Scientist: The target is an MD-2-related lipid-recognition domain-containing protein from Braconidae, possibly just one domain of it: MYRITLGLVLYLAVSANAAFQDCGSKVGSYNNVTVTNCDPDASICTLTRGKDVSININFELDKDIKKVNSVVHGIILGIPLSFPIAHPNACEASGLKCPMTKDGGPYEYKASLHVETFFPKLKVDVKWELKDENDSNIVCVLVPAELK

The starting binder is a nanobody: QVQLVESGGGPVEAGGSLRLSCAASGRTFSDYAFAWFRQAPGKEREFLSVLLWSENRISIADSVKGRFTMSRDPAKITVYLQMNGLKPEDTAVYYCAAVPDADQFRALFPGGIDDWGQGTQVTVSS

In silico complex, binder last:
């Protein structure tokens, strides 16, 4: 009893330090995510105001996909606020050639955001979703961040 | 065109309470975010709270958490800011803002917002 309880506490403490989290990938899965100047093992990414931030997502598909649209939310204290990106059609702007086949992977999604100088200094969880033609999540990546 | 009218400001003694109202009109707001800001003399507008209209989901800035709350009345198309435990440093003009669905993140900062009310003065005496 005593030894089991101690081991469980240690596992929970280690898992709390994962930076990027799956938030609802369904018809695909990501293998790797990189964000500008962010160590994937860090608990929070620093996004510098006045600079560009890029995200790269390497992923696989569970089915054939005709379209990919990017949807971004900034989650502040559990409330998701919509955040438009300049080129949400990933087939046109993000390095994907649609249609894509289940077995044609791995695929690499690339996108950039400019972090405006007038954005507030705050903590935000960035929810980055790639959606198929049926509005189903291909991948969902949650990136804990702090605007500085 | 969006119209926002704040009311409920005025003088109040420290420790007191006020409820501000912001009546919205001029369109359907089902997909809007509403925000409260304040501006003390010589300062920039400070974010206080945001409400997602359709979900009735609310976030409050840490600086006023536990003292201020936000709510809505869908029948009157009105949002409220309930302010308790008021302090002299809460003296400011309080503004209501509205942001459409496509870019709700803009509700967090004044430079991102096009639709503001006229403001209502709150003055907290010591």
């Amino acid at each position: 009893m005593y030894r089991i309880t101690l081991g469980l506490v240690l596992y929970l403490a280690v898992s709390a330090n994962a930076a990027f989290q799956d938030c609802g990938s369904k018809v695909g899965s990501y293998n790797n995510v990189t964000v500008t100047n962010c160590d994937p093992d860090a608990s929070i990414c620093t996004l510098t105001r006045g600079k560009d931030v890029s995200i790269n997502i390497n992923f696989e598909l569970d089915k054939d996909i005709k379209k990919v649209n990017s949807v971004v939310h900034g989650i502040i204290l559990g409330i998701p606020l919509s955040f438009p990106i300049a080129h949400p059609n990933a087939c046109e702007a993000s390095g994907l050639k649609c249609p894509m086949t289940k077995d044609g992977g791995p695929y690499e999604y690339k996108a950039s955001l400019h972090v405006e100088t007038f954005f507030p200094k705050l903590k935000v969880d960035v929810k980055w979703e790639l959606k198929d033609e049926n509005d189903s999540n291909i991948v969902c990546v949650l990136v804990p961040a702090e605007l500085k | 065109q969006v119209q926002l009218v704040e009311s409920g400001g005025g003088p109040v003694e420290a420790g007191g309470s006020l409820r501000l109202s912001c009546a919205a009109s001029g369109r359907t707001f089902s997909d809007y975010a509403f925000a409260w800001f304040r501006q003390a003399p010589g300062k920039e507008r400070e974010f206080l709270s945001v409400l997602l209209w359709s979900e009735n989901r609310i976030s409050i800035a840490d600086s006023v958490k536990g003292r201020f709350t936000m709510s809505r009345d869908p029948a009157k198309i009105t949002v409220y800011l309930q302010m308790n435990g008021l302090k002299p440093e809460d003296t400011a003009v309080y503004y209501c803002a509205a942001v459409p669905d496509a870019d709700q993140f803009r509700a967090l900062f004044p430079g991102g917002i096009d639709d503001w009310g006229q403001g209502t003065q709150v003055t907290v005496s010591s």

Where do they meet?

Colleague: At a mostly hydrophobic site formed by the target's strands and loops, chiefly Gly74 to Pro84 and Phe118 to Val124. The nanobody approaches with CDR2 and CDR3. Numbering runs sequentially along each chain, not by an antibody scheme. All structures and binding effects here are predicted by computation, and none is measured. Each variant is compared with the parent, the best design so far.

Scientist: Binder Arg57, in CDR2, hydrogen-bonds to the backbone of target Gly78 and rests against Ile79 and Pro80. Binder Ile113, in CDR3, has no steady target contact. What about arginine 57 to lysine with isoleucine 113 to alanine?

Colleague: That variant ranks higher and becomes the parent. Lys57 keeps the Gly78 bond and the Ile79 contact but leaves Pro80, while Ala113 stays off the target. Binder Phe47, in the framework, now reaches target Ile76, and Phe105 reaches Gly74, though some other CDR3 packing is lost. The nanobody may settle differently, but neither substitution can be credited alone.

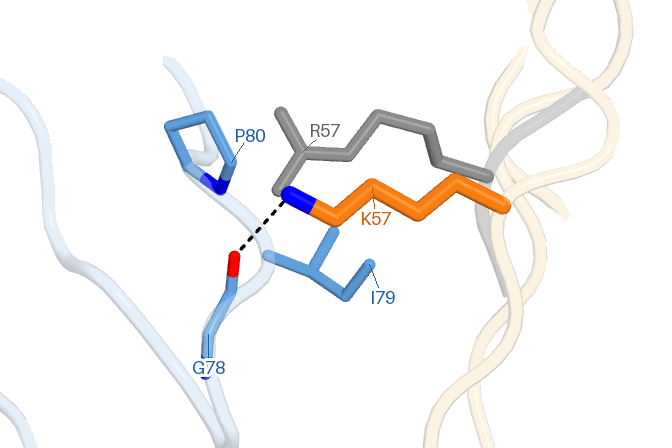
Arginine 57 to lysine beside target Gly78, Ile79 and Pro80, with the old side chain gray, the new one orange and target residues blue. In every panel, a dashed line is a polar contact in that particular model; the discussion ignores those that don't recur across predictions.

Scientist: Binder Phe109, in CDR3, lies against target Ile76, Phe119 and Pro120. Suppose we combine phenylalanine 109 to tyrosine with lysine 57 to valine, at the position bonded to Gly78?

Colleague: The ranking is about the same, so the parent stays. Val57 keeps target Ile79 without the hydrogen bond, and Tyr109 trades Ile76 for Phe118. Both seem tolerable, although one could be offsetting the other.

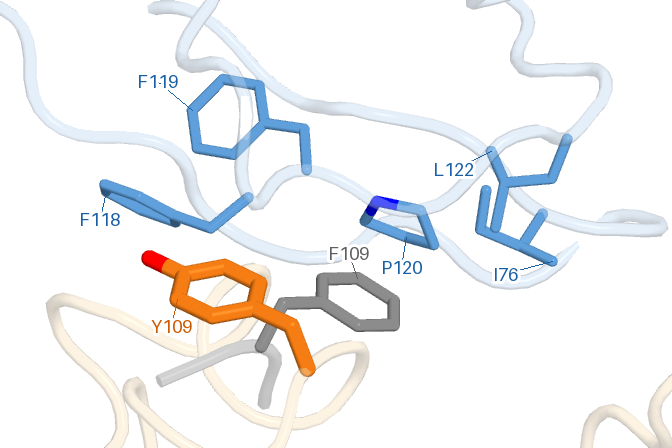
Phenylalanine 109 to tyrosine, with target Ile76, Phe118, Phe119, Pro120 and Leu122.

Scientist: Binder Leu52, in CDR2, touches target Ile79. What does leucine 52 to alanine do?

Colleague: It is strongly disfavored by the calculation, and no reliable binding arrangement emerges. A methyl group probably cannot supply the hydrophobic fit that leucine makes with this strand.

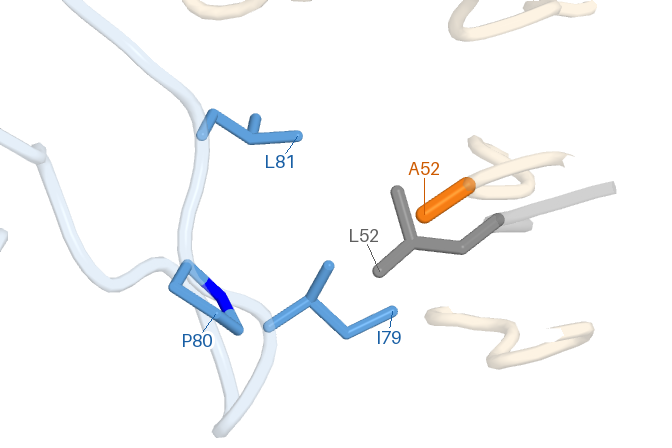
Leucine 52 to alanine, with target Ile79, Pro80 and Leu81.

Scientist: In CDR3, binder Arg106 lies along target Phe83 and Phe119 and hydrogen-bonds to the backbone of Pro84. How about arginine 106 to phenylalanine?

Colleague: It ranks far lower, and the complex cannot be modelled with confidence. A ring might seem suited to those aromatic neighbors, but arginine can lie against them and donate a hydrogen bond too. Phenylalanine's inability to do both is a likely cause.

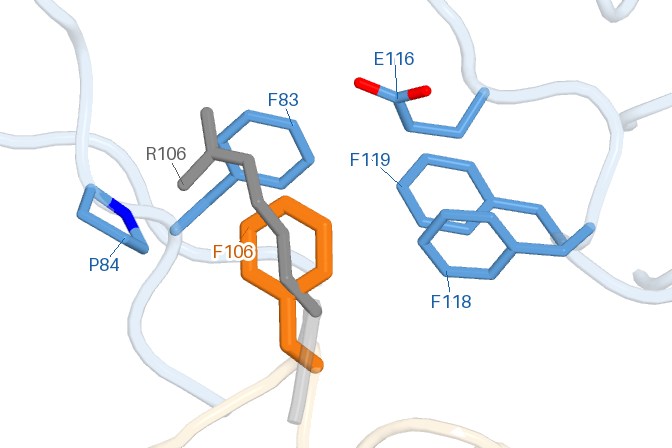
Arginine 106 to phenylalanine, with target Phe83, Pro84, Glu116, Phe118 and Phe119.

Scientist: Binder Lys57 still contacts target Gly78 and Ile79. And lysine 57 to phenylalanine?

Colleague: That is computed to be highly unfavorable, leaving the nanobody's placement uncertain. The valine variant also lacks the Gly78 bond and holds its rank, so the bulky, rigid ring is the more plausible problem.

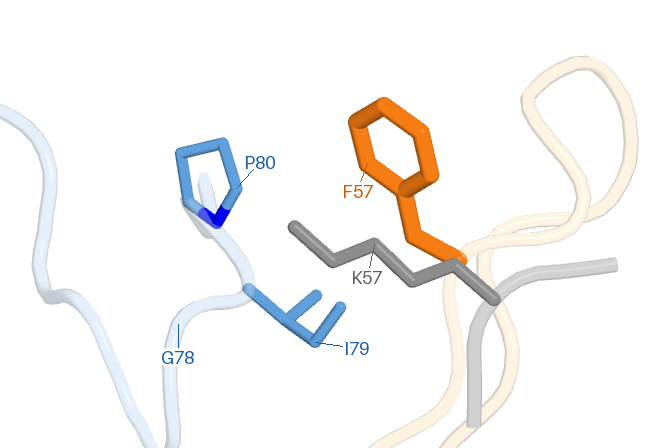
Lysine 57 to phenylalanine, with target Gly78, Ile79 and Pro80.

Scientist: Binder Ser59, in CDR2, hydrogen-bonds to the backbone of target Leu77 and nestles against Leu77 and Ile79. What happens with serine 59 to asparagine?

Colleague: The variant ranks much lower and has no dependable pose. Asparagine's short, polar amide may sit poorly between these hydrophobic side chains, but the contacts do not settle the cause.

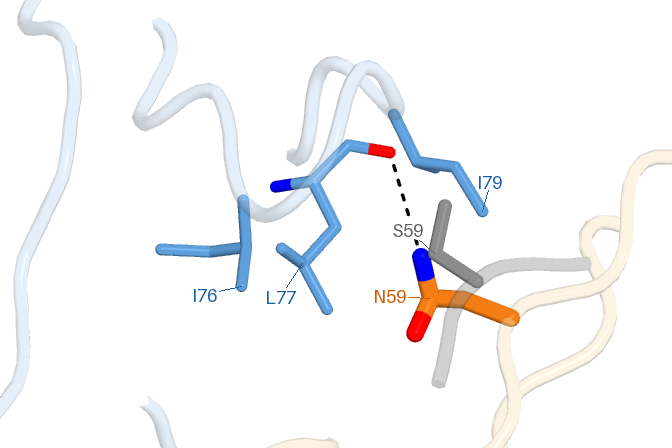
Serine 59 to asparagine, with target Ile76, Leu77 and Ile79.

Scientist: Binder Ala102, in CDR3, only grazes target Ser82. What comes of alanine 102 to serine?

Colleague: The calculation favors it, and it is carried forward as the parent. The backbone of Ser102 now hydrogen-bonds to target Ser82. Binder Leu52 gains target Leu81 and Leu108 gains Ile76, while some contacts from Phe47, Val50 and Ser59 drop away. Since the new bond uses the backbone, serine may help by adjusting the loop's shape.

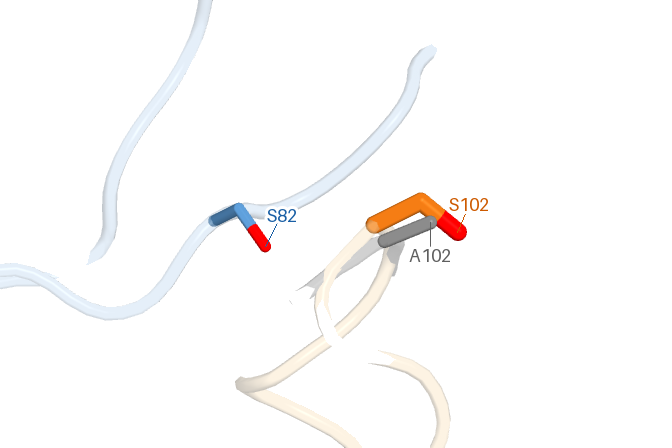
Alanine 102 to serine, with target Ser82.

Scientist: Binder Phe105, also in CDR3, pairs its backbone with that of target Ser82 and sets its ring against Phe83 and Phe119. What about phenylalanine 105 to arginine?

Colleague: It ranks far below the parent, with no trustworthy model of the complex. Arginine could in principle keep the backbone pairing, so the likely trouble is exchanging a fitted ring for a charged group in hydrophobic surroundings.

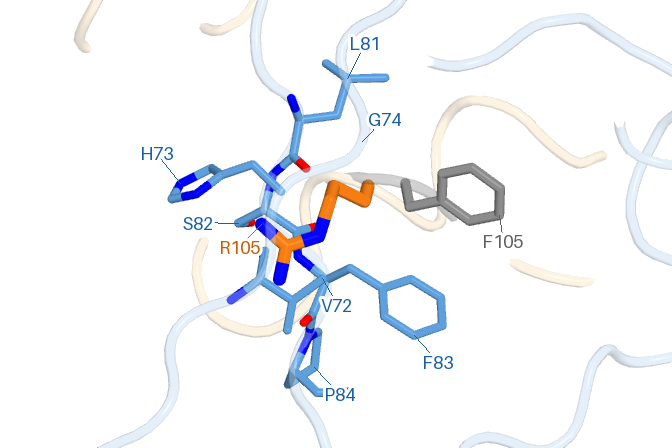
Phenylalanine 105 to arginine, with the variant laid onto the parent's pose near target Gly74, Leu81, Ser82 and Phe83.

Scientist: In this parent, binder Phe109 meets target Phe118, Phe119 and Pro120. How does phenylalanine 109 to leucine fare?

Colleague: The substitution is computed to be very unfavorable. Leu109 keeps Phe118 and Pro120 but misses Phe119, and binder Ser102 loses its bond to target Ser82. With the tyrosine variant holding level, this suggests that the patch suits a broad aromatic face and that hydrophobicity alone is insufficient.

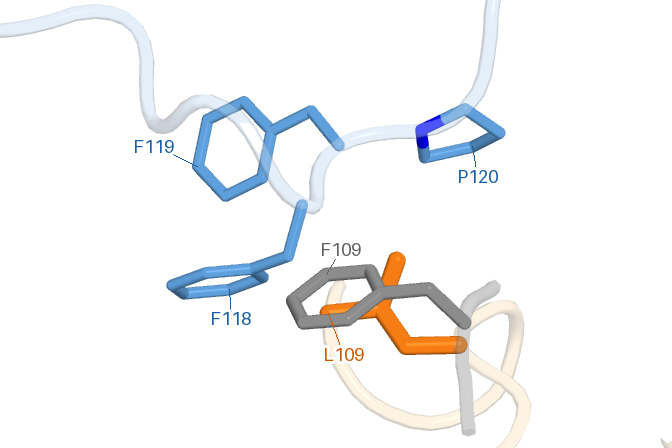
Phenylalanine 109 to leucine, with target Phe118, Phe119 and Pro120.

Scientist: Binder Ser102 has that backbone bond to target Ser82. What if we take serine 102 to arginine?

Colleague: It ranks lower. Arg102 merely brushes target Ser82 and Pro84, and the bond is gone. A long, charged side chain may unsettle the loop while finding no partner of its own.

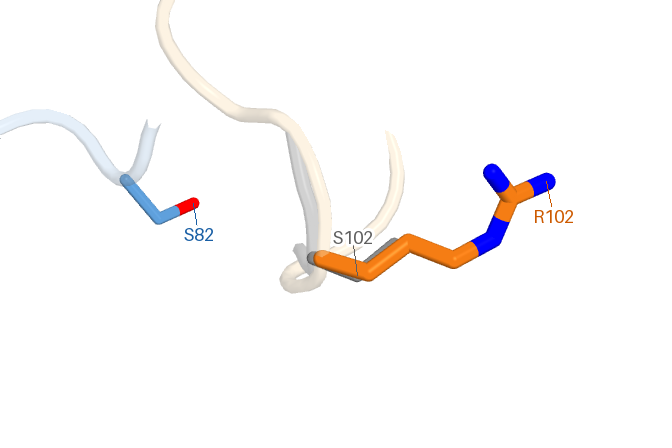
Serine 102 to arginine, with target Ser82.

Scientist: Binder Leu52 now touches both Ile79 and Leu81 on the target. And leucine 52 to glutamine?

Colleague: The calculation disfavors it heavily and finds no convincing pose. Glutamine is close to leucine in size, so its polar amide is probably what clashes with these nonpolar neighbors.

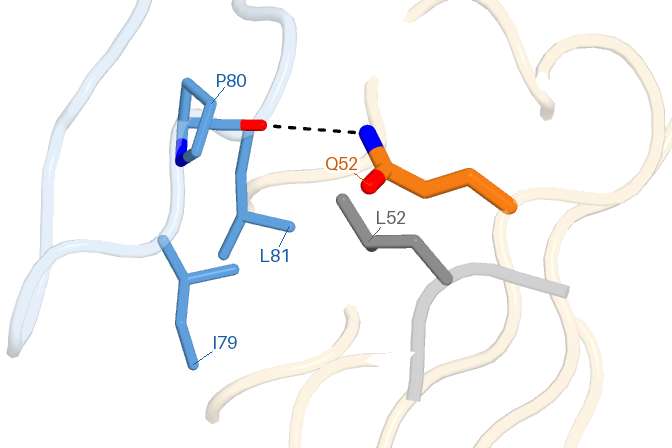
Leucine 52 to glutamine, with target Ile79, Pro80 and Leu81.

Scientist: Against the same two target residues, what about leucine 52 to tyrosine?

Colleague: This one ranks lower, though less severely. Tyr52 makes only glancing contact with target Leu81, and the nanobody shifts. Binder Phe105 gains packing, but Ser59 leaves target Ile79, and Asp101 and Asp103 lose backbone bonds to target Ser82. The ring seems too large. Taken together, the substitutions here point to a medium-sized aliphatic side chain.

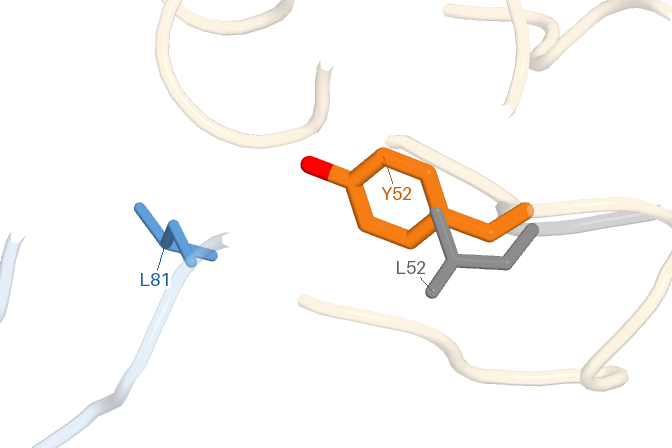
Leucine 52 to tyrosine near target Leu81, with the parent laid onto the variant's pose.

Scientist: Binder Val99, in CDR3, makes no lasting contact with the target. What does valine 99 to glycine do?

Colleague: It is computed to be favorable, and this variant becomes the parent. Gly99 does not touch the target either. However, binder Phe47 gains target Ile76 and Leu122, and Val50 regains Ile79. In exchange, Leu52 leaves Leu81, Leu108 leaves Ile76, and Ser102 loses its Ser82 bond. The effect appears indirect, perhaps because glycine lets the loop settle differently.

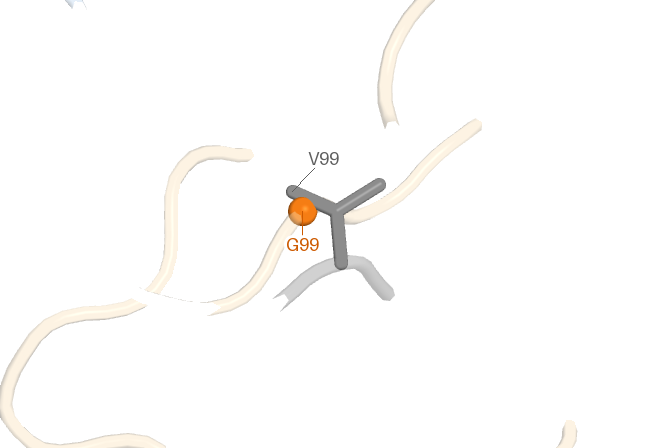
Valine 99 to glycine, with no target residue near enough to be drawn.

Scientist: Binder Ser102 now just skims target Ser82 and Pro84. Binder Phe105 keeps its backbone pairing and is surrounded by target Gly74, Ile76, Leu81, Phe83, Phe119 and Val124. How about serine 102 to histidine with phenylalanine 105 to threonine?

Colleague: The pair ranks much lower, and no pose is predicted with confidence. Threonine would leave much of that hydrophobic pocket empty, which is a plausible cause. Histidine may contribute too, and this variant cannot separate them.

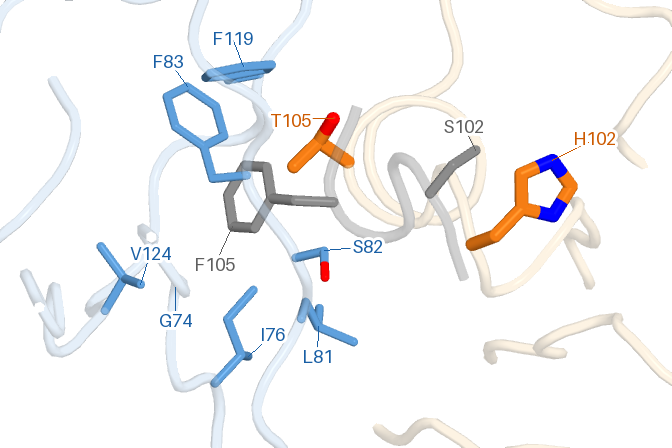
Phenylalanine 105 to threonine and serine 102 to histidine, with target Gly74, Ile76, Leu81, Ser82, Phe83, Phe119 and Val124.

Scientist: Binder Asp103, in CDR3, rests on target Pro84. What happens with aspartate 103 to isoleucine?

Colleague: It is strongly disfavored by the calculation. Ile103 hardly reaches target Ser82 and Pro84, and binder Gln104 loses its backbone pairing with Ser82. A salt bridge appears between binder Arg106 and target Glu116 but does not compensate. The branched side chain may distort the loop where it lines up with the target's strand.

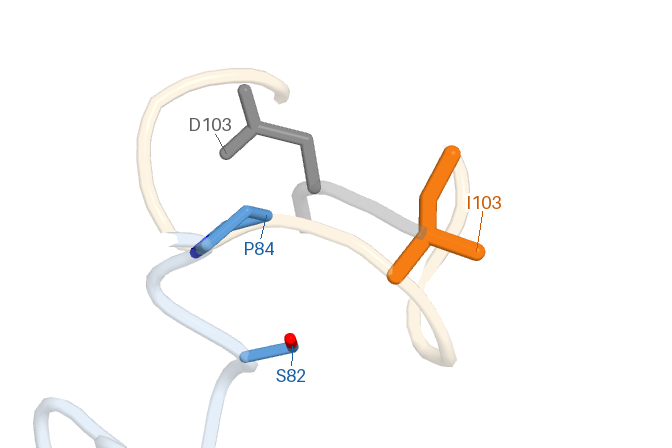
Aspartate 103 to isoleucine, with target Ser82 and Pro84.

Scientist: Binder Ser59 bonds to the backbone of target Leu77 and touches Leu77 and Ile79. Binder Asp101, in CDR3, bonds to target Ser82 through its own backbone. What about serine 59 to lysine with aspartate 101 to glycine?

Colleague: The ranking is essentially unchanged, and the parent is kept. Lys59 retains the packing without the hydrogen bond, perhaps using its long hydrocarbon stem. Gly101 keeps the Ser82 bond, which needs no side chain. Unless the substitutions offset each other, neither size nor a lost bond alone explains the asparagine result at 59.

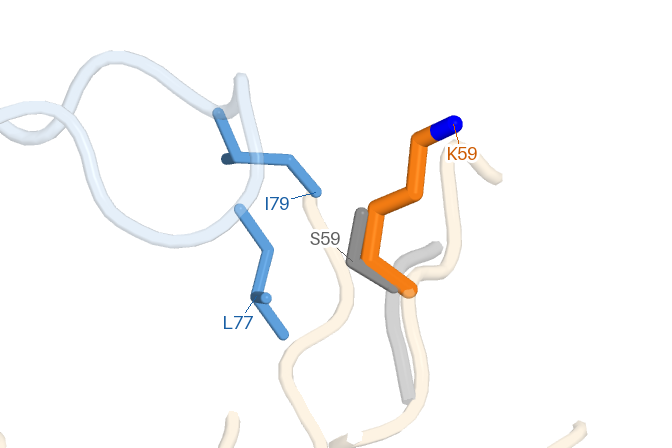
Serine 59 to lysine, with target Leu77 and Ile79.

Scientist: Which design comes out best overall?

Colleague: The one carrying arginine 57 to lysine, isoleucine 113 to alanine, alanine 102 to serine and valine 99 to glycine. It ranks far higher than the start, and its interface is confidently predicted. Its sequence is: QVQLVESGGGPVEAGGSLRLSCAASGRTFSDYAFAWFRQAPGKEREFLSVLLWSENKISIADSVKGRFTMSRDPAKITVYLQMNGLKPEDTAVYYCAAGPDSDQFRALFPGGADDWGQGTQVTVSS

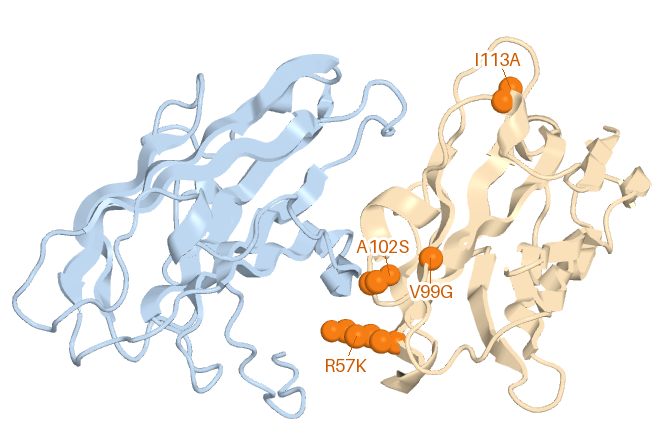
The final complex, with the target pale blue, the binder pale orange and side chains that differ from the start as orange spheres.

Scientist: So what does this target want from a binder?

Colleague: The predictions favor hydrophobic packing around a backbone pairing between target Ser82 and binder Gln104 and Phe105. In CDR3, they favor phenylalanine at 105 to fill the pocket, an aromatic ring at 109 against target Phe119 and Pro120, and arginine at 106 for both packing and hydrogen bonding. The loop does best with small residues at 99 and 102 and with aspartate kept at 103.

In CDR2, they favor leucine at 52 against target Ile79, with lysine at 57 and serine at 59 bonding to the target's backbone, although those bonds appear dispensable. Binder Phe47, Val50 and Leu108 complete the hydrophobic face.

They disfavor a much smaller, polar or bulky residue at 52, phenylalanine at 57 or 106, asparagine at 59, arginine at 102, isoleucine at 103, and loss of the ring at 105 or 109. The predicted gains come from modest substitutions at the edge of the interface or away from it, with the hydrophobic core kept intact.